# Redesigning a nanobody's contacts with a YcfA family protein

The target is a YcfA family protein, and the sequence here may be one domain of it: MGKYEKLLFQILRGSSDANISFSDLVKLLSHFGFEMRVKGSHHIFRKDGVEERPNLQKEGSKAKPYQVKQVRNLILKYKLGDEE

The starting binder is a nanobody, numbered, like the target, sequentially along the chain shown: QVQLVESGGGLVQAGGSLRLSCAASGILSSFYFAGWYRQAPGKERELVAGIIISYGFTYYADSVKGRFTISRDNAKNTVYLQMNSLKPEDTAVYYCAAEEGPGGENAYWGQGTQVTVSS

Structure prediction before any mutation:
Amino acid sequence: MGKYEKLLFQILRGSSDANISFSDLVKLLSHFGFEMRVKGSHHIFRKDGVEERPNLQKEGSKAKPYQVKQVRNLILKYKLGDEE
Amino acid sequence: QVQLVESGGGLVQAGGSLRLSCAASGILSSFYFAGWYRQAPGKERELVAGIIISYGFTYYADSVKGRFTISRDNAKNTVYLQMNSLKPEDTAVYYCAAEEGPGGENAYWGQGTQVTVSS
């Protein structure tokens, strides 16, 4: 399986939301084709075809559970990762 | 109340195959997650394979990758586990579980089916 498959499952399963690295979440979004810009601690993402523009604020090394939930909902809504 | 009933377990020689079935009394497509767990005597229950129902993503424990395949048939409200190239260390009681949402929301469990792999 690919190197992002375990992280994707972890996020989709939702049982580990407090234990997701912020940098890993950013890398996953980049893998899905989001462009990112950083303004202070805010990481703002955009991808053609995705209406939402997630704004993830880094507050330490771990993503906050609400940020993980936001990304999970995007993955499910757009079936991100279904094609490369 | 949703009920899950496993079937297909039994005794098989090493290298053999079995197919487990998990029939749900409710609508399978309304669940978020379905999976197969196993528990050998004296060991903790472990997730063997899982599927995120609406998305179709499948997951496998490293110990079974390439040998086991999870699938579903929404029309029959059934989740399957195809187990190939069975080894004695696969011997366990296998449990089907289903969850209504992320994080284990409203989990349901079957009673288990024994799989015994002899050398």

The complexes were modelled and their binding was scored from those models, so every structure and outcome below is a prediction, not a measurement.

## 1. F33Y

The F33Y substitution, in the nanobody's first binding loop (CDR1), was a predicted gain for binding, and it became the new baseline. Phe33 had rested against the target's Phe9 and Arg13, and Tyr33 held the same two neighbours. Tyrosine keeps the aromatic ring and adds a hydroxyl, but no new contact from that hydroxyl appeared. Elsewhere, the binder's Tyr59 moved against the target's Glu5, while its Asp62 lost a salt bridge with the target's Lys6. These contacts don't clearly explain the gain.

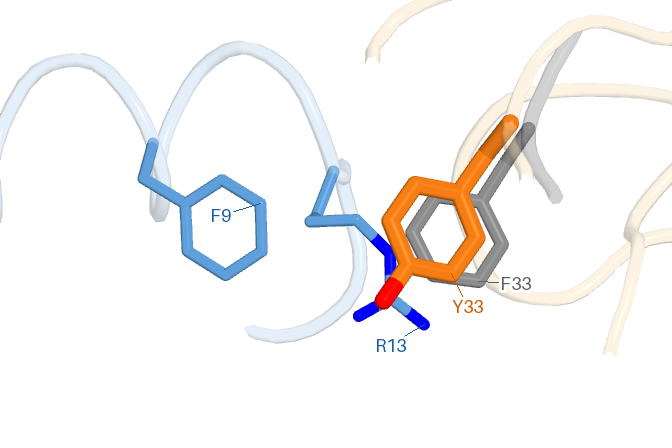
F33Y beside the target's Phe9 and Arg13, with the old side chain in gray, the new one in orange and the target's residues in blue. Dashes in these pictures mark polar contacts in a single prediction; a bond that most other predictions lack is treated as absent in the text.

## 2. S54R, F57V and E99D

With S54R and F57V in the second loop (CDR2) and E99D in the third (CDR3), the target was predicted to find the binder a looser partner. The baseline stayed as it was. Ser54 had made only slight contact with the target's Lys79, and Arg54 made equally slight contact with Asp82. Val57 kept Phe57's contacts with the target's Leu8 and Phe9 but exchanged Leu12 for Glu5. Asp99 preserved Glu99's salt bridge with the target's Arg13, and the binder's Asn106 gained a hydrogen bond to that same arginine. Against this, the binder's Leu47 and Tyr59 lost contacts. With three substitutions at once, the blame can't be assigned.

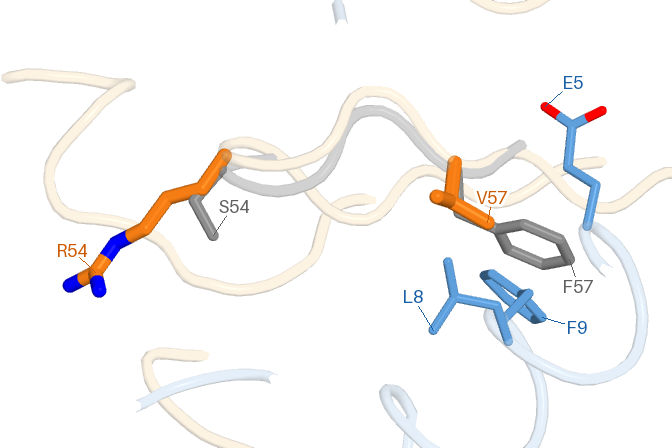
S54R and F57V near the target's Glu5, Leu8 and Phe9, with the old binder laid onto the new pose.

## 3. Y32K

Substitution: Y32K, in CDR1. Predicted binding: weakened relative to the baseline, which was kept. Tyr32 had lain against the target's Leu12 and Leu76, and its side chain had hydrogen-bonded to the backbone of Leu12. Lys32 made no lasting contact with the target at all. In CDR3, the binder's Gly103 also lost its backbone hydrogen bond with the target's Arg13, and Pro102 moved from the target's Arg72 to Gly14. The likely reason is that a charged, flexible lysine is a poor replacement for an aromatic ring between two leucines.

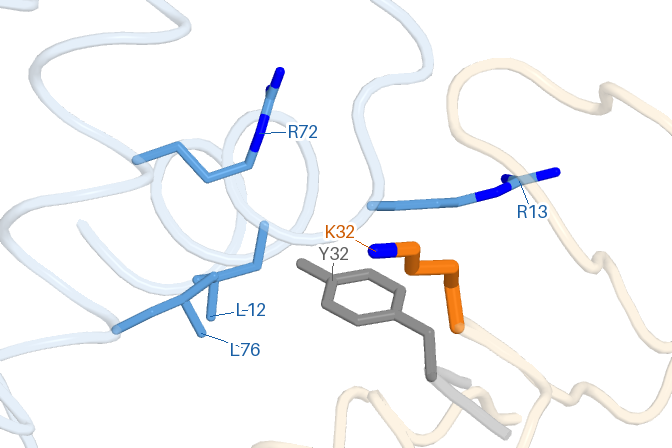
Y32K near the target's Leu12, Arg13, Arg72 and Leu76.

## 4. S54R and F57V

In summary, S54R and F57V together, both in CDR2, were a predicted setback, and the baseline did not change. This time Arg54 formed a salt bridge with the target's Asp82, where Ser54 had done little. It also lay along Lys79, which carries the same positive charge. Val57 again gave up Leu12 and picked up Glu5 while holding Leu8 and Phe9. Among the neighbours, the binder's Tyr32 lost its contact with the target's Leu76. The crowding of like charges may have offset some of the new salt bridge's value, though the pair can't be separated here.

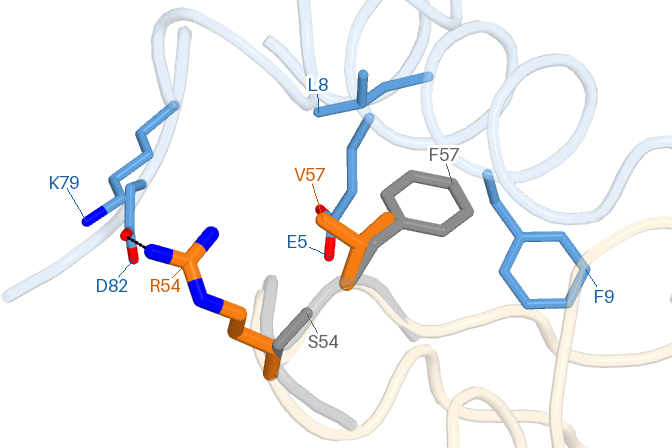
S54R and F57V near the target's Glu5, Leu8, Phe9, Lys79 and Asp82, with the old binder laid onto the new pose.

## 5. Y55W and F57V

This variant carried Y55W and F57V, again in CDR2, and its predicted binding was on par with that of the baseline, which stayed in place. Tyr55 had covered the target's Leu12, Ile75, Leu76, Lys79 and Asp82. Trp55 covered all of these and added Leu8 and Gly81. It kept a side-chain hydrogen bond to the backbone of Leu80 but lost the one to the backbone of Asp82. Next to Val57, the binder's Thr58 gained hydrogen bonds to the target's Glu5 through both its backbone and its side chain, while Leu47 and Tyr59 lost contacts. The gains and losses may simply have balanced.

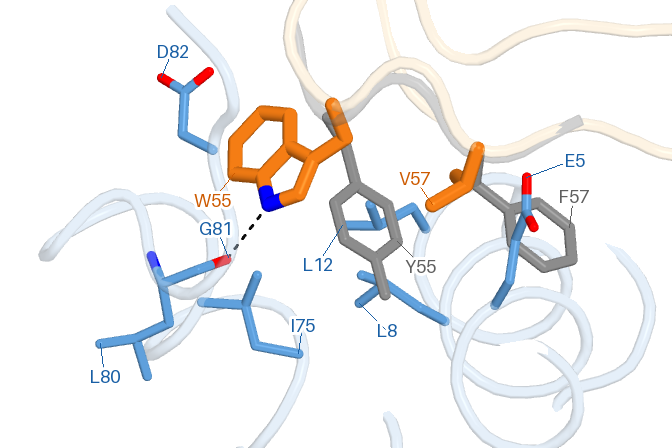
Y55W and F57V near the target's Glu5, Leu8, Leu12, Ile75, Leu80, Gly81 and Asp82, with the old binder laid onto the new pose.

## 6. S54R, Y55W and F57V

Against the target, the variant combining S54R, Y55W and F57V was predicted to perform better than the baseline, and all three substitutions were carried forward. Arg54 now formed salt bridges with both Asp82 and Glu84 of the target, where Ser54 had offered almost nothing. Trp55 spread over the same patch as Tyr55 and added Gly81, and Thr58 again hydrogen-bonded to Glu5. Neither Arg54 with Val57 nor Trp55 with Val57 had been a predicted gain, so the benefit appears to belong to the combination. Arginine's positive charge plausibly suits this acidic end of the target once tryptophan sits beside it.

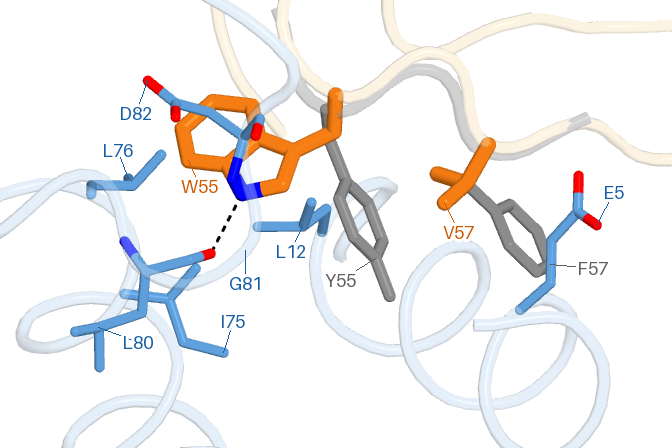
Y55W and F57V, from the variant that also carries S54R, near the target's Glu5, Leu12, Ile75, Leu76, Leu80, Gly81 and Asp82, with the old binder laid onto the new pose.

## 7. Y33F and R54S

Y33F in CDR1 and R54S in CDR2, each restoring the starting residue, were together a predicted loss for binding. The baseline was kept. Phe33 touched the same target residues as Tyr33, namely Phe9 and Arg13. The visible change was at position 54, where arginine's salt bridges with the target's Asp82 and Glu84 disappeared and Ser54 offered only a backbone hydrogen bond with Glu83. Losing a positive charge beside acidic residues is a plausible cause, but Y33F may have contributed too.

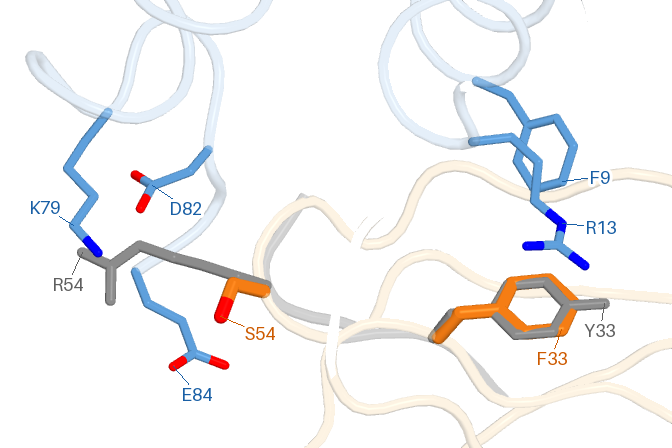
Y33F and R54S near the target's Phe9, Arg13, Lys79, Asp82 and Glu84.

## 8. R54K

With R54K engineered into CDR2, the target was predicted to find the binder a looser partner, so Arg54 stayed in the baseline. Arginine had bridged to the target's Asp82 and Glu84 and lain along Lys79. Lysine carries the same charge, yet it only grazed Asp82, Glu83 and Glu84 and formed no salt bridge. Positive charge alone therefore seems insufficient here, and arginine's larger, flatter head group probably helps it hold on to these acids.

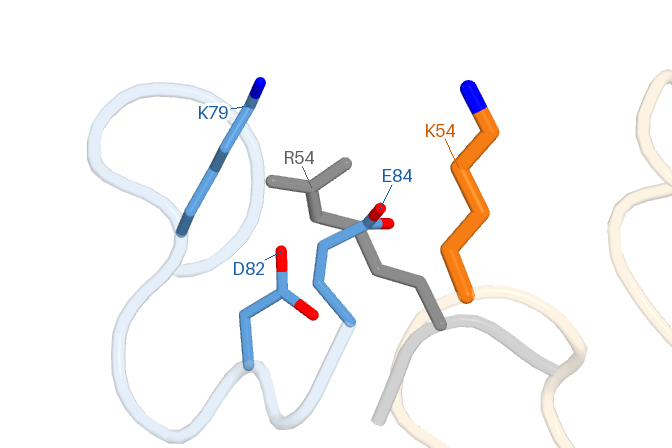
R54K near the target's Lys79, Asp82 and Glu84.

## 9. Y59A

Substitution: Y59A, at the end of CDR2. Predicted binding: unchanged relative to the baseline, which was kept. Tyr59 had rested against the target's Phe9, and the much smaller Ala59 still touched it. Since no contact partner was lost, the tyrosine ring was probably contributing little at this position.

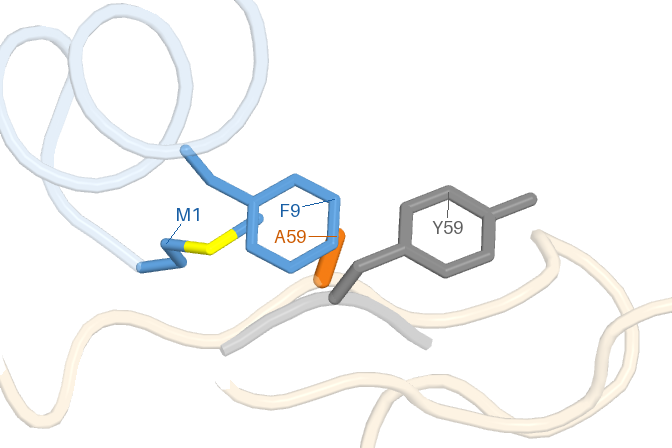
Y59A near the target's Met1 and Phe9.

## 10. Y33F, R54N and V57I

In summary, Y33F, R54N and V57I together were a large predicted setback, and the baseline was unchanged. Phe33 again matched the contacts of Tyr33. Asn54, which is uncharged, lost both salt bridges and only brushed the target's Asp82. Ile57 stayed on Leu8 and Phe9 but let go of Glu5, and the neighbouring Thr58 lost its hydrogen bonds to that same glutamate. The binder's own Arg72 also lost a salt bridge with the target's Glu83. Weaker engagement of the target's acidic residues fits the result, but the share of each substitution is unknown.

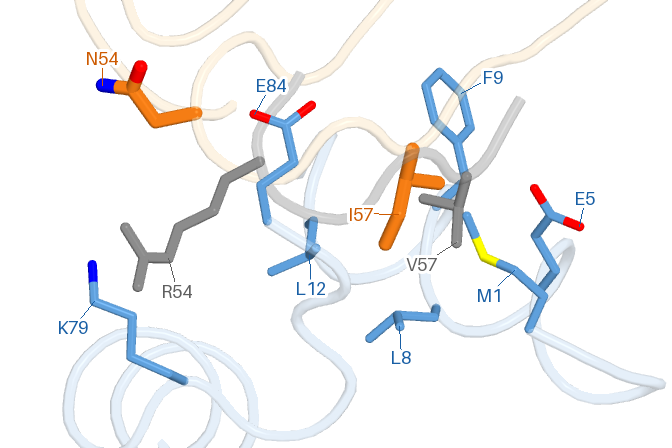
R54N and V57I near the target's Met1, Glu5, Leu8, Phe9, Leu12, Lys79 and Glu84.

## 11. Y32I and W55S

This variant carried Y32I in CDR1 and W55S in CDR2, and its predicted binding was far weaker than that of the baseline, which was retained. Tyr32 had held the target's Leu12 and Leu76, while Ile32 only skimmed Leu12 and Arg13. Trp55 had covered a broad patch from Leu12 to Asp82, and Ser55 kept just faint contact with those two end points. The whole binder shifted in the model, and Arg54 lost its salt bridge with Asp82. Removing two aromatic side chains at once probably left too little surface to hold the original pose.

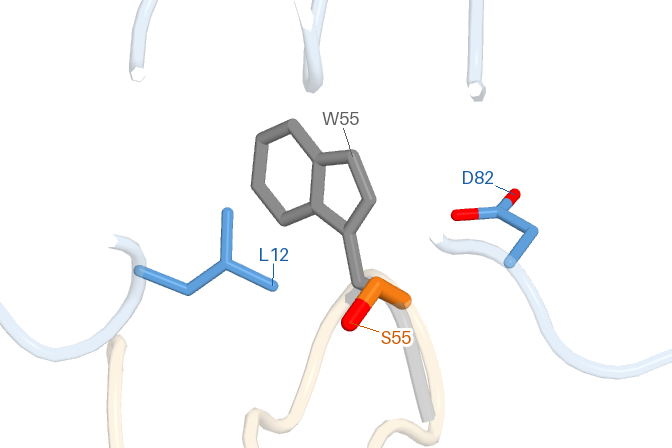
W55S near the target's Leu12 and Asp82, with the old binder laid onto the new pose.

## 12. Y32Q

Against the target, the Y32Q variant, altered in CDR1, was predicted to perform far worse than the baseline, so Tyr32 stayed. Gln32 kept the side-chain hydrogen bond to the backbone of the target's Leu12 but lost the packing against Leu12 and Leu76. In CDR2, Arg54 came away from the target's Lys79 and Asp82, and Trp55 lost its hydrogen bond to the backbone of Leu80. The hydrogen bond alone was evidently not enough in the model, which suggests that the aromatic ring matters here.

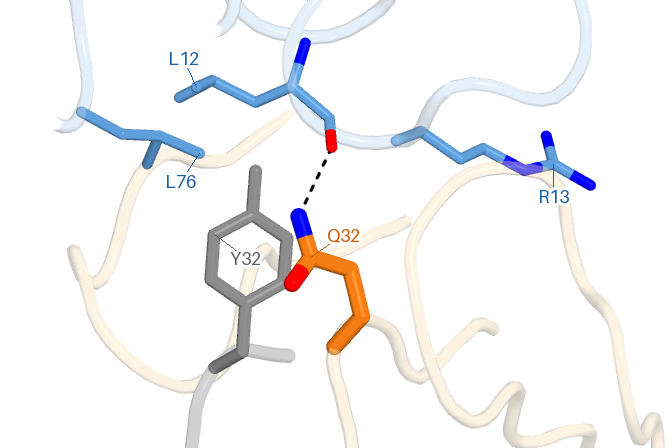
Y32Q near the target's Leu12, Arg13 and Leu76.

## 13. G50M, Y59N and E99N

G50M and Y59N in CDR2, together with E99N in CDR3, were a large predicted loss for binding, and none was kept. Met50 filled space against the target's Phe9 and Leu12, where Gly50 had barely reached, and Asn59 stayed on Phe9. Asn99 lost Glu99's salt bridge with the target's Arg13 and sat against Leu76 instead. The binder shifted, pulling Tyr33 off both Phe9 and Arg13. Losing the negative charge opposite Arg13 and forcing bulk in at position 50 are both plausible causes, and they can't be separated.

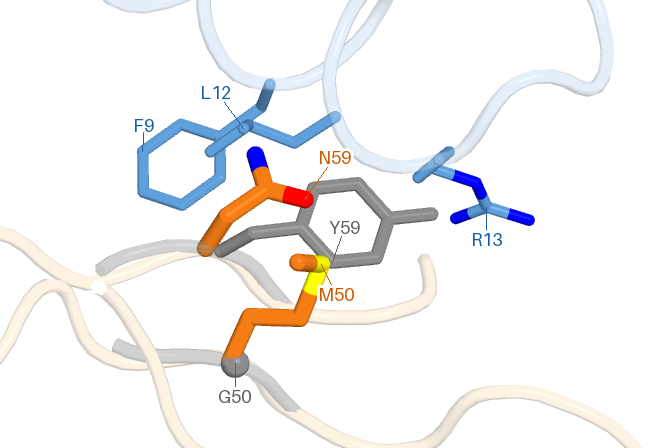
G50M and Y59N near the target's Phe9, Leu12 and Arg13, with the old binder laid onto the new pose.

## 14. F31L and E99D

With F31L in CDR1 and E99D in CDR3, the target was predicted to find the binder a tighter partner, and both substitutions joined the baseline. Neither Phe31 nor Leu31 made lasting contact with the target. Asp99 kept the salt bridge with the target's Arg13, and the binder's Asn106 added a hydrogen bond to that arginine. The same hydrogen bond had appeared in an earlier, weaker variant with E99D, so it can't be the whole explanation, and the credit remains shared.

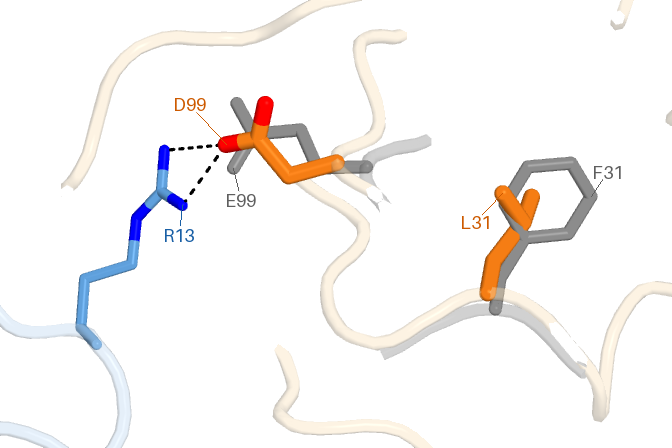
F31L and E99D near the target's Arg13.

## 15. W55F and V57A

Substitutions: W55F and V57A, both in CDR2. Predicted binding: far weaker than the baseline, which was kept. Phe55 still covered nearly all of tryptophan's patch, from the target's Leu12 to Asp82, but lost the hydrogen bond to the backbone of Leu80. Ala57 stayed on Leu8 and Phe9 and lost Glu5. The binder's Tyr32 also came away from Leu76. Phenylalanine has no polar group with which to replace that hydrogen bond, which may account for part of the drop, alongside the smaller side chain at position 57.

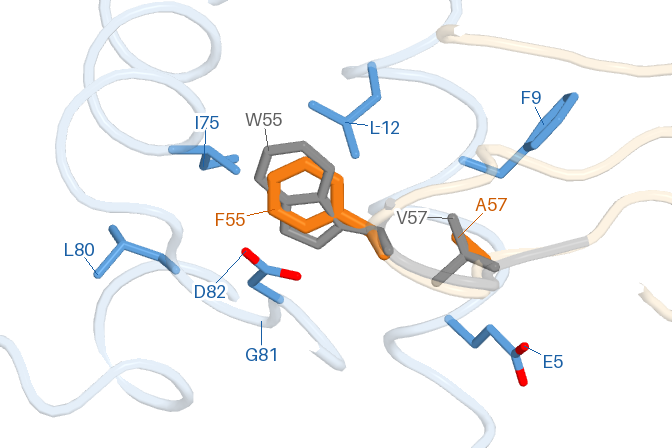
W55F and V57A near the target's Glu5, Phe9, Leu12, Ile75, Leu80, Gly81 and Asp82.

## 16. R54S

In summary, R54S, tested alone in CDR2, was a predicted setback, and Arg54 stayed. In this baseline arginine lay along the target's Lys79 and formed a salt bridge with Asp82. Ser54 only grazed Asp82 and Glu83. A short, uncharged side chain probably can't make up for the lost charge pairing.

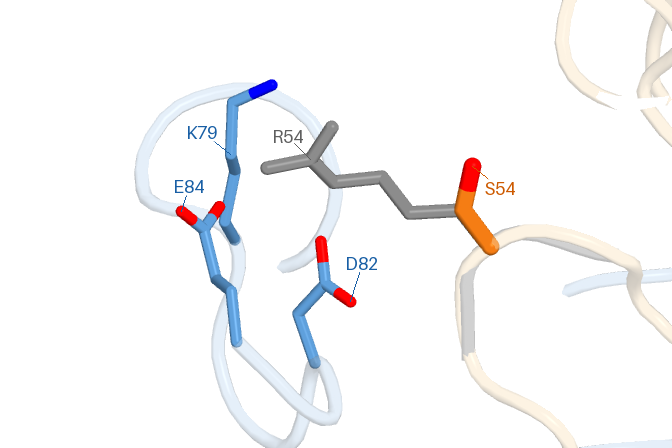
R54S near the target's Lys79, Asp82 and Glu84.

## The final design

The overall best was the baseline left standing, which carries F31L, F33Y, S54R, Y55W, F57V and E99D. Its predicted binding was far better than the starting nanobody's, and the model was confident in its interface: QVQLVESGGGLVQAGGSLRLSCAASGILSSLYYAGWYRQAPGKERELVAGIIIRWGVTYYADSVKGRFTISRDNAKNTVYLQMNSLKPEDTAVYYCAADEGPGGENAYWGQGTQVTVSS

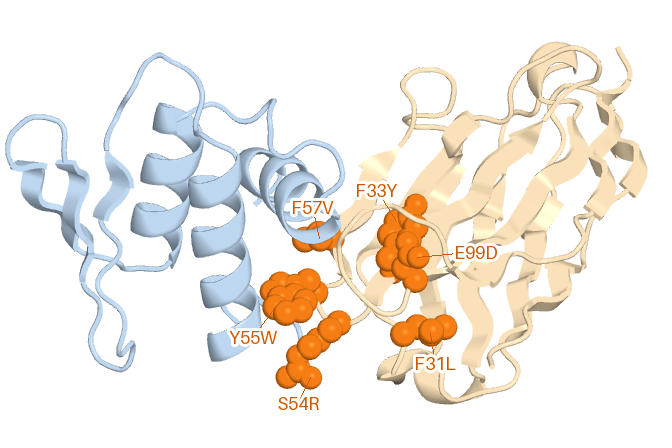
The whole final complex, with the target in pale blue, the binder in pale orange and the side chains that differ from the start as orange spheres.

## What this target wants from a binder

The predictions favor an aromatic anchor at position 32, set against the target's Leu12 and Leu76. Tyrosine was the best residue tried there; lysine and glutamine each cost binding on their own, and isoleucine appeared only in a losing pair.

Position 55 favors a broad aromatic that can also hydrogen-bond to the backbone of the target's Leu80. Tryptophan did this in the final design, while serine and phenylalanine appeared only in much weaker combinations.

Position 54 favors arginine, facing the acidic residues around the target's Asp82. With Trp55 in place, both lysine and serine were worse on their own. Without Trp55, arginine brought no predicted gain.

Near the target's Arg13, an acidic residue at position 99 is favored. Aspartate and glutamate both kept the salt bridge, and asparagine lost it in a losing combination. Tyrosine at 33 was a gain over phenylalanine, for reasons the contacts don't show.

Valine at 57 works beside Arg54 and Trp55, though its own share is unproven. Position 59 tolerates alanine, so it may be a place to try changes for other purposes. The main things to avoid are losing the aromatic rings at 32 and 55, removing the charge at 54 and, more tentatively, adding bulk at position 50.